# Side-chain chemistry of a minibinder against a DDI1-type peptidase domain

A binder at this site must cover exposed hydrophobic side chains while accommodating the acidic and basic residues around them, since burying a charge without a partner is costly. The target is an aspartic peptidase DDI1-type domain-containing protein from Dentipellis sp. KUC8613, and the binder is a helical protein of 68 residues.

Target sequence: MHRPLQAQIKGRRPPTAAAEHQCLSAYVTVHGLKVLALFDSGSTSESVTPDVARVAKLPLIELENPATLQLGCIGSKSKINHGAEVRVEFDTISDVQYLDIVNIDRYDMIIGTPFMYKHGISLDFEHRVIRIRG

Starting binder sequence: QEEEEEEEEYFEQFEKRFVELAKEEDPDFKDKEELLKILFRKYFELRRSGKIKHITFSEFLRKWKESQ

Structure prediction before any mutation:
């Protein structure tokens, strides 16, 4: 048995600052299609939307065992029935990458920790840049 | 200026591909390119702002047709 959260007072959410507090994103090429990718240290896999899969004509893989993807930065869960293994290009990186096909809000793609670890990517929020090996 | 050019290229790439796909998938849109561009811009803006979620352009078009 668990208890719901109870509050004694009501308040207003503090205002959210605009540009300097936004997530880090950049354009990435997936199977020849330029997409807007969120670089998300809270996600442990890479994914693209069904729209991307359809318009880029990704060669689809139907997963034998559907999985649940947890998108940490977005805070949502998605059931994964399909994937694709395609070339992903970002700056000096060109690599064949497995991508889950899932619904994503506001972005076309999520780049998670495996890709960032593999390619030495770091996120610099102070300067708002995505650094590769440096 | 370079960021504006990249964003415009990105949008135009998606617009072109989604419009062509819509014409291929639904004969009712075969000769409706300008309408599709208008609807895609609306869809794109709603997706980017988060006002619609988990809906493809094809599903957006289907709902639009039902509302006519």
């Amino acid at each position: 048995m668990h208890r719901p959260l109870q509050a004694q007072i009501k308040g207003r959410r503090p205002p959210t600052a605009a540009a300097e507090h936004q997530c880090l994103s950049a354009y990435v090429t997936v199977h020849g299609l330029k997409v807007l990718a969120l670089f998300d240290s809270g996600s442990t896999s890479e994914s693209v939307t069904p729209d991307v899969a359809r318009v880029a004509k990704l060669p689809l893989i139907e997963l034998e065992n559907p999985a649940t993807l947890q998108l940490g930065c977005i805070g949502s869960k998605s059931k994964i029935n399909h994937g694709a293994e395609v070339r992903v290009e970002f700056d000096t990186i060109s690599d064949v990458q497995y991508l889950d096909i899932v619904n994503i809000d506001r972005y076309d793609m999520i780049i998670g920790t495996p890709f960032m670890y593999k390619h030495g990517i770091s996120l610099d929020f102070e300067h708002r840049v995505i650094r590769i090996r440096g | 200026q370079e960021e504006e050019e990249e964003e415009e290229e990105y949008f135009e790439q998606f617009e072109k591909r989604f419009v062509e796909l819509a014409k291929e998938e639904d004969p009712d849109f075969k000769d409706k390119e300008e309408l599709l561009k208008i609807l895609f811009r609306k869809y794109f803006e709603l997706r980017r702002s988060g006002k619609i979620k988990h809906i493809t352009f094809s599903e957006f078009l289907r709902k639009w047709k039902e509302s006519q």

All structures and effects on binding come from a prediction model and are presumably reasonable guesses, but none has been measured.

Binder helix 1 runs from the target's strand residues Tyr27 and Leu33 to Leu36 across to a short helix bearing Asp51, Arg54 and Val55. Binder helix 2 and the following loop meet the target loop spanning Asn103 to Asp108. Each candidate is made from, and compared with, the best design so far.

## The surface around target Asp108

The first candidate carries R48E in helix 2, where the binder's Arg48 forms a salt bridge with target Asp108. The substitution is predicted to destabilize the complex and is not kept. Glu48 only grazes target Arg106, and the charge reversal probably replaces attraction to Asp108 with repulsion.

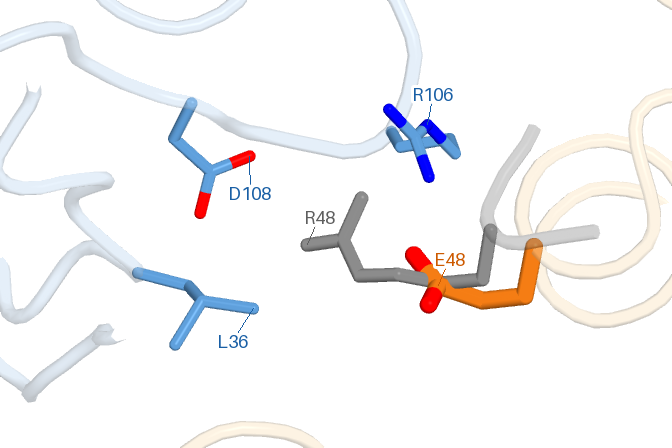
R48E near target Leu36, Arg106 and Asp108, with the old side chain gray, the new one orange and target residues blue. Here and below, any dashes link polar atoms that lie close in one sampled model; the text counts only contacts that most of the models share.

E9D and F14A come together in helix 1. Binder Glu9 pairs with target Lys34, while Phe14 rests on target Leu33, Val35 and Asp108. This candidate is predicted to bind much more weakly and is dropped. The model cannot place it confidently, so its contacts are unknown. Losing the ring's hydrophobic surface is a plausible cause, though the shorter acid may contribute.

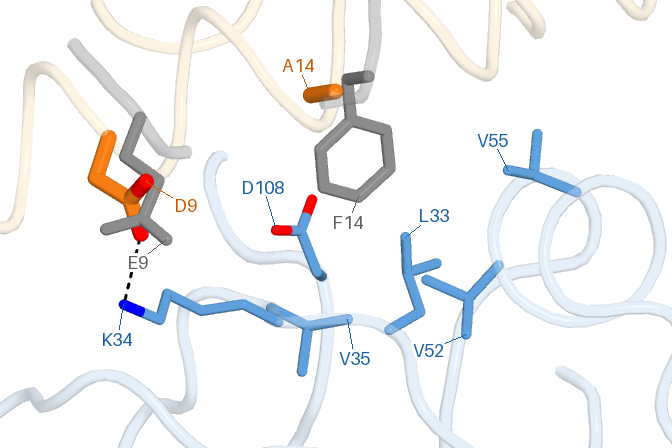
F14A and E9D with target Leu33, Lys34, Val35, Val52, Val55 and Asp108.

## The binder's loop and the start of helix 3

The next candidate combines F11Y in helix 1 with S58P near the start of helix 3. Neither original residue touches the target consistently. Predicted affinity rises, and both substitutions are carried forward. Tyr11 still lacks a steady contact, whereas Pro58 lies against target Arg54. Proline often suits a helix's first turn and may also stiffen this segment, but the gain cannot be assigned to either substitution alone.

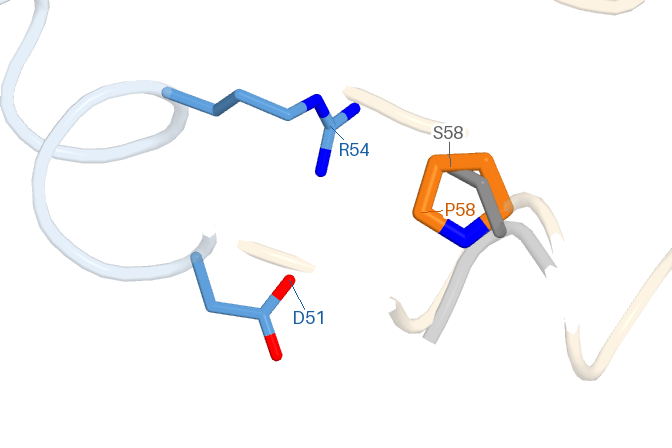
S58P beside target Asp51 and Arg54.

H54G removes the side chain of a binder loop residue that leans on target Asn103. The change is predicted to be helpful and joins the best design so far. Gly54 hardly reaches Asn103, so new contacts do not explain the gain. Glycine may let the loop adopt a less strained backbone shape.

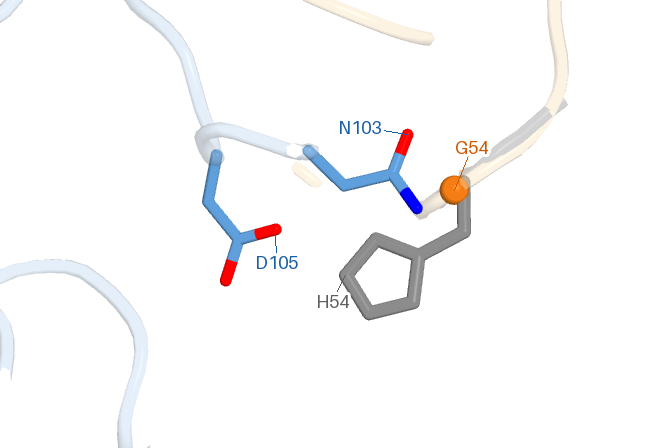
H54G with target Asn103 and Asp105.

Next door, K53L replaces a binder lysine that lies against target Asp105 and forms a salt bridge with it. Predicted affinity falls sharply, and Lys53 stays. Leucine still touches Asp105 but offers no countercharge, probably shielding the carboxylate from water without compensation.

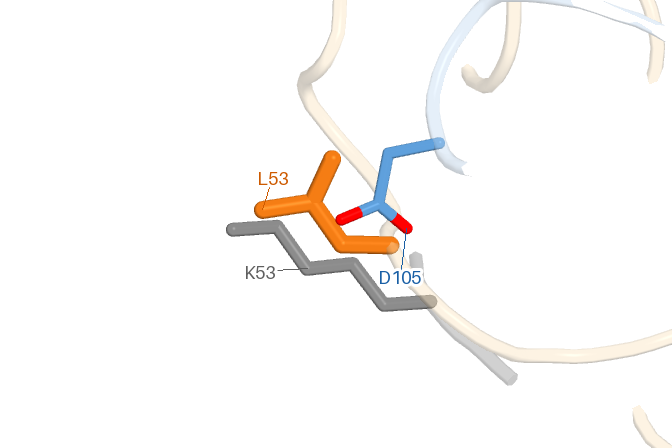
K53L next to target Asp105.

## Packing against the target's helix and strands

One candidate pairs L21I in helix 1 with Y43F in helix 2. Binder Leu21 contacts target Arg54 and Val55, and Tyr43 hydrogen-bonds to target Asp51. Together they are predicted to destabilize the complex greatly, so neither is retained. Ile21 keeps leucine's partners, while Phe43 only brushes Asp51, and binder Arg17 and Arg48 lose hydrogen bonds to the target backbone. The missing hydroxyl is a likely cause, but is not tested separately.

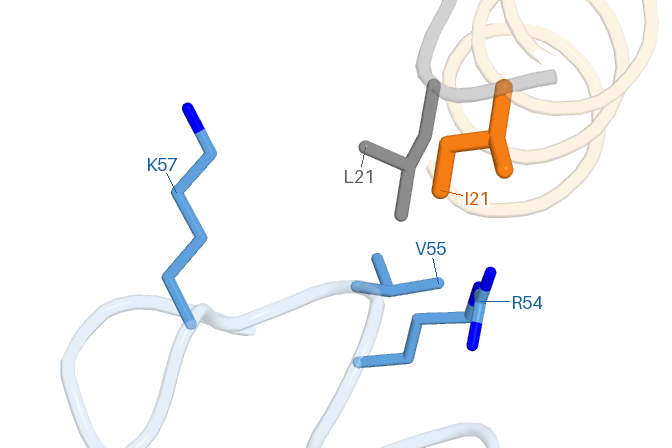
L21I with target Arg54, Val55 and Lys57.

Y10F removes the hydroxyl from binder Tyr10, which spreads over target Tyr27, Lys34, Val35 and Leu36 and hydrogen-bonds to Asp108. The substitution is predicted to be very harmful and is discarded. Phe10 keeps most of the packing but loses Leu36 and the hydrogen bond, and binder Gln13 lets go of the target strand. Although binder Arg47 now pairs with Asp108, position 10 seems to need a polar group on its ring.

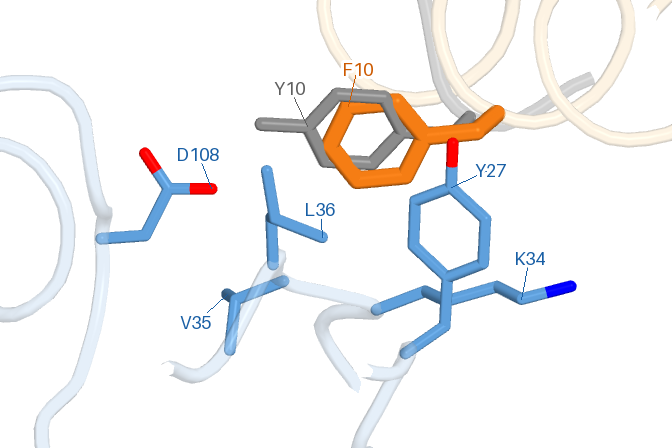
Y10F among target Tyr27, Lys34, Val35, Leu36 and Asp108.

F57Y adds a hydroxyl in helix 3, where binder Phe57 hydrogen-bonds to target Asp51 through its backbone. Much weaker binding is predicted, and phenylalanine remains. Tyr57 preserves that bond, and the mixed gains and losses elsewhere offer no clear explanation. The hydroxyl may fit poorly into the binder's own packing.

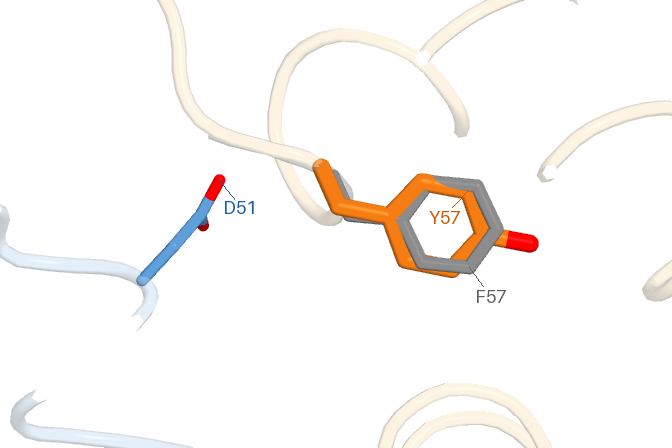
F57Y beside target Asp51.

In helix 1, F18M replaces a binder ring that sits on target Asp51 and Val55. The substitution is predicted to be harmless, but brings no gain and is not adopted. Met18 reaches the same residues, suggesting that a flexible hydrophobic chain can stand in for the aromatic ring.

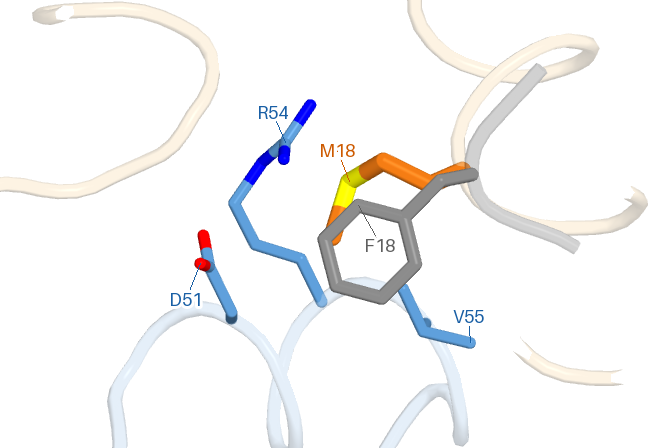
F18M with target Asp51, Arg54 and Val55.

L21V shortens the binder leucine that touches target Arg54 and Val55. This candidate is predicted to bind more tightly and becomes the best design so far. Val21 contacts only Val55, and binder Glu24 gains a salt bridge with target Lys57, while some packing on the target strand is lost. The smaller side chain may let this end of helix 1 settle into a better position for charge pairing.

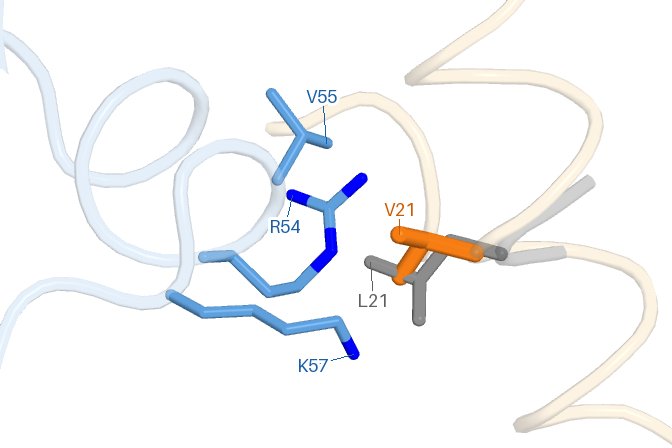
L21V with target Arg54, Val55 and Lys57.

F14R and F57T replace two binder phenylalanines. Phe14 now lies on target Leu33, Val52 and Asp108, and Phe57 retains its backbone bond to Asp51. The pair is predicted to be strongly destabilizing and is set aside. Arg14 keeps Leu33 and forms a salt bridge with Asp108, and Thr57 adds a hydrogen bond to Asp51. However, position 14 loses Val52, and binder Phe18 leaves Asp51 and Val55. The new polar contacts apparently cannot repay the lost packing, though either substitution could be responsible.

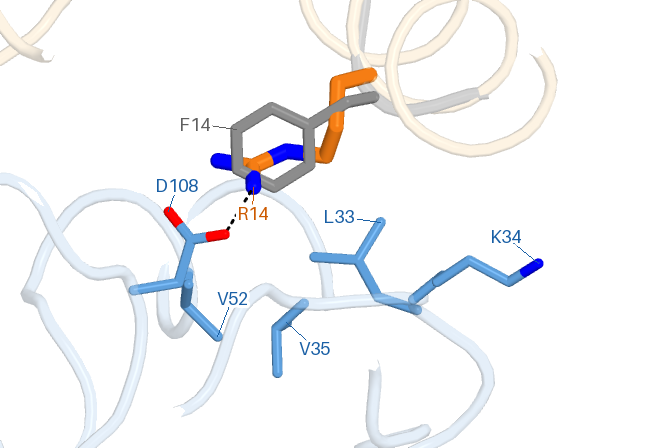
F14R among target Leu33, Lys34, Val35, Val52 and Asp108.

F14D alters the same binder position alone, replacing the ring that covers target Leu33, Val52 and Asp108. Predicted affinity falls steeply, so Phe14 is kept. No reliable binding geometry emerges. Aspartate would put a negative charge on a hydrophobic patch beside another acid. Every replacement tried here removes a large nonpolar side chain, which is probably what the patch requires.

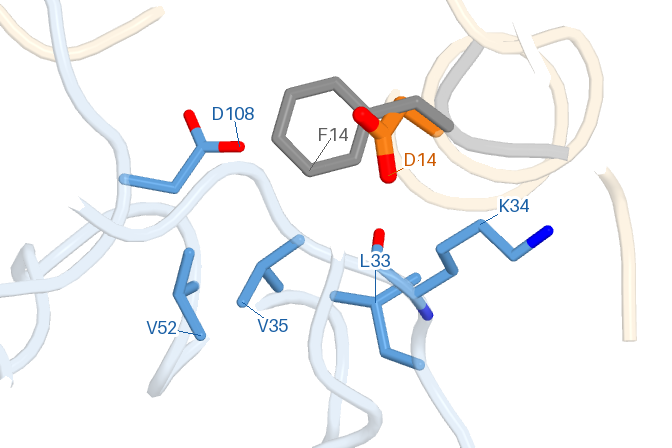
F14D, laid onto the earlier design's pose, with target Leu33, Lys34, Val35, Val52 and Asp108.

## The two ends of helix 1

Near the binder's N terminus, E7Y replaces a glutamate that only skims target Tyr27. Predicted affinity is essentially unchanged, and the substitution is not taken up. Tyr7 makes equally little contact, so this position probably lies too far out for the rings to stack.

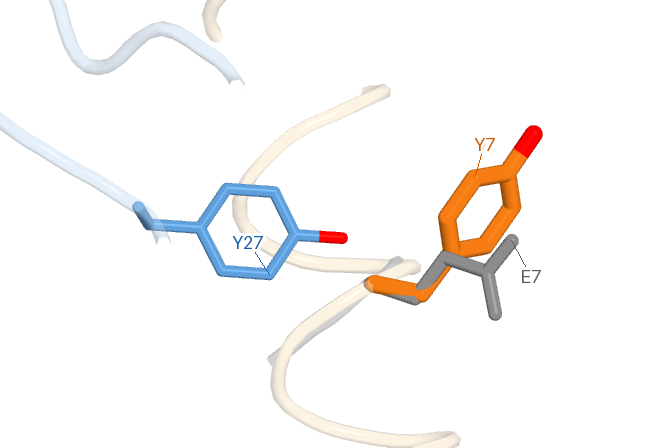
E7Y near target Tyr27.

Y10H changes the binder tyrosine that now covers target Tyr27, Lys34 and Val35 and hydrogen-bonds to Asp108. The change is predicted to be neutral, and the best design so far keeps Tyr10. His10 preserves the packing and hydrogen-bonds to the backbone of Lys34 instead, while binder Glu9 regains its salt bridge with that lysine. Set beside Y10F, this suggests that the ring needs to form a hydrogen bond, but that its partner can vary.

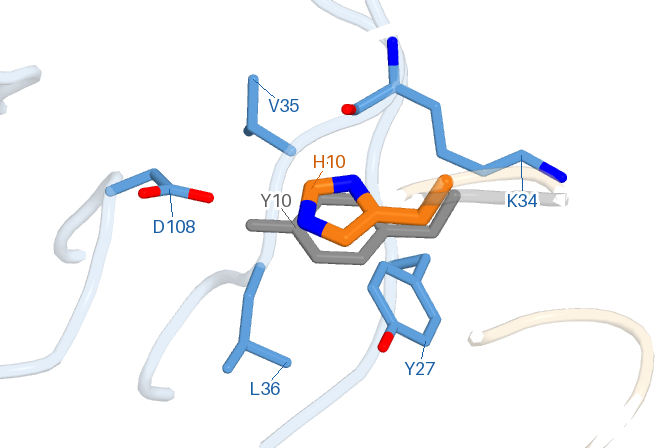
Y10H among target Tyr27, Lys34, Val35, Leu36 and Asp108.

At the other end of the helix, E25P replaces a binder glutamate that rests against target Arg54 in a salt bridge. The complex is predicted to be far less stable, and Glu25 is retained. Pro25 has no lasting target contact, and binder Arg17, Val21 and Glu24 lose interactions with target Val55 or Lys57. Proline cannot donate a backbone hydrogen bond, so it may distort the helix end as well as remove the charge.

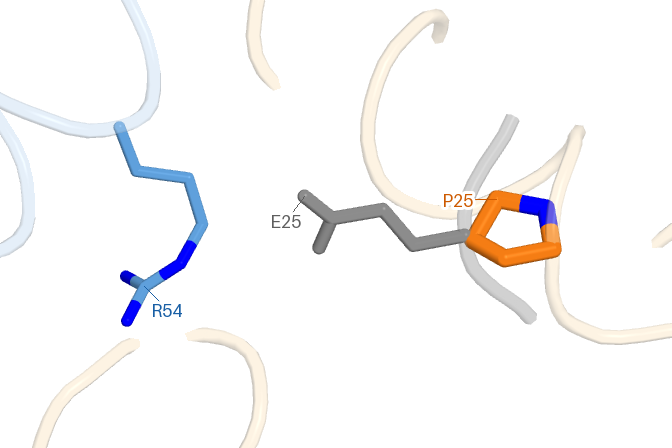
E25P beside target Arg54.

E24I replaces the neighboring binder glutamate, which pairs with target Lys57. This candidate is predicted to bind about as tightly as before and is not carried forward. Ile24 makes no steady contact with the target. The lost salt bridge is probably exposed to water and worth little, which also makes it an unlikely explanation for the L21V gain.

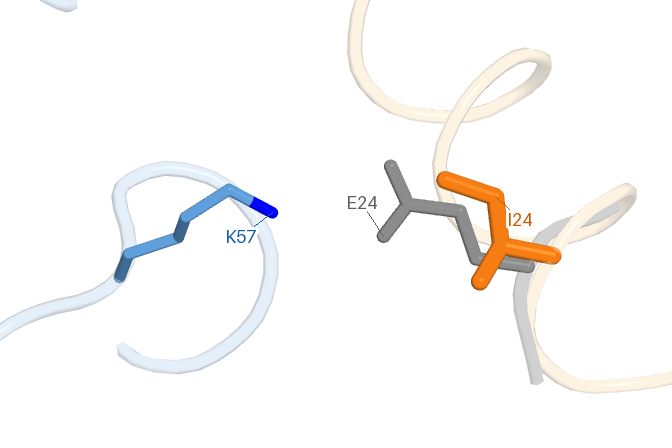
E24I near target Lys57.

## The interface as a whole

The best design overall carries F11Y, L21V, H54G and S58P. It is predicted to bind much more tightly than the starting design, with a confidently modelled interface.

Final binder sequence: QEEEEEEEEYYEQFEKRFVEVAKEEDPDFKDKEELLKILFRKYFELRRSGKIKGITFPEFLRKWKESQ

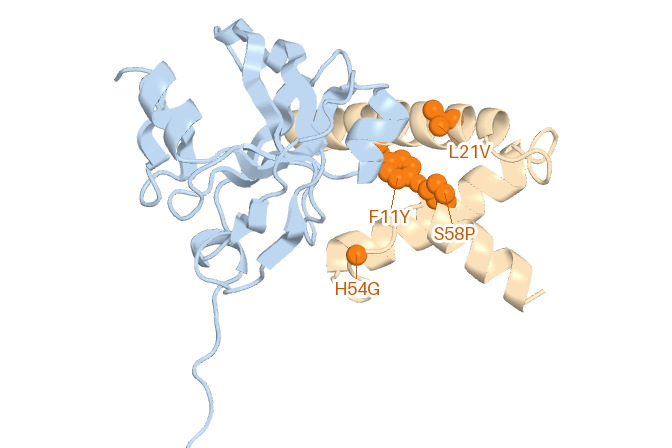
The final complex, with the target pale blue, the binder pale orange and side chains that differ from the start shown as orange spheres.

The predictions favor a hydrophobic center on binder helix 1: phenylalanine at 14 over target Leu33 and Val52, phenylalanine or methionine at 18, and a compact valine at 21 against target Val55. Binder position 10 suits a ring that can hydrogen-bond, either tyrosine or histidine.

Around that center, they favor complementary charges, with binder Arg48 facing target Asp108, Lys53 near Asp105, and Glu25 facing Arg54. Binder positions 7 and 24 appear more tolerant. Glycine at 54 and phenylalanine at 57 are preferred in the binder's loop and helix 3. Its Tyr43 hydrogen bond to target Asp51 and the Tyr11 and Pro58 pair look worth keeping, although that evidence comes from combined substitutions.

The predictions argue against small or charged residues at binder position 14, a purely nonpolar ring at 10, proline at 25, an added hydroxyl at 57, and acidic or hydrophobic replacements for the basic residues facing the target's aspartates.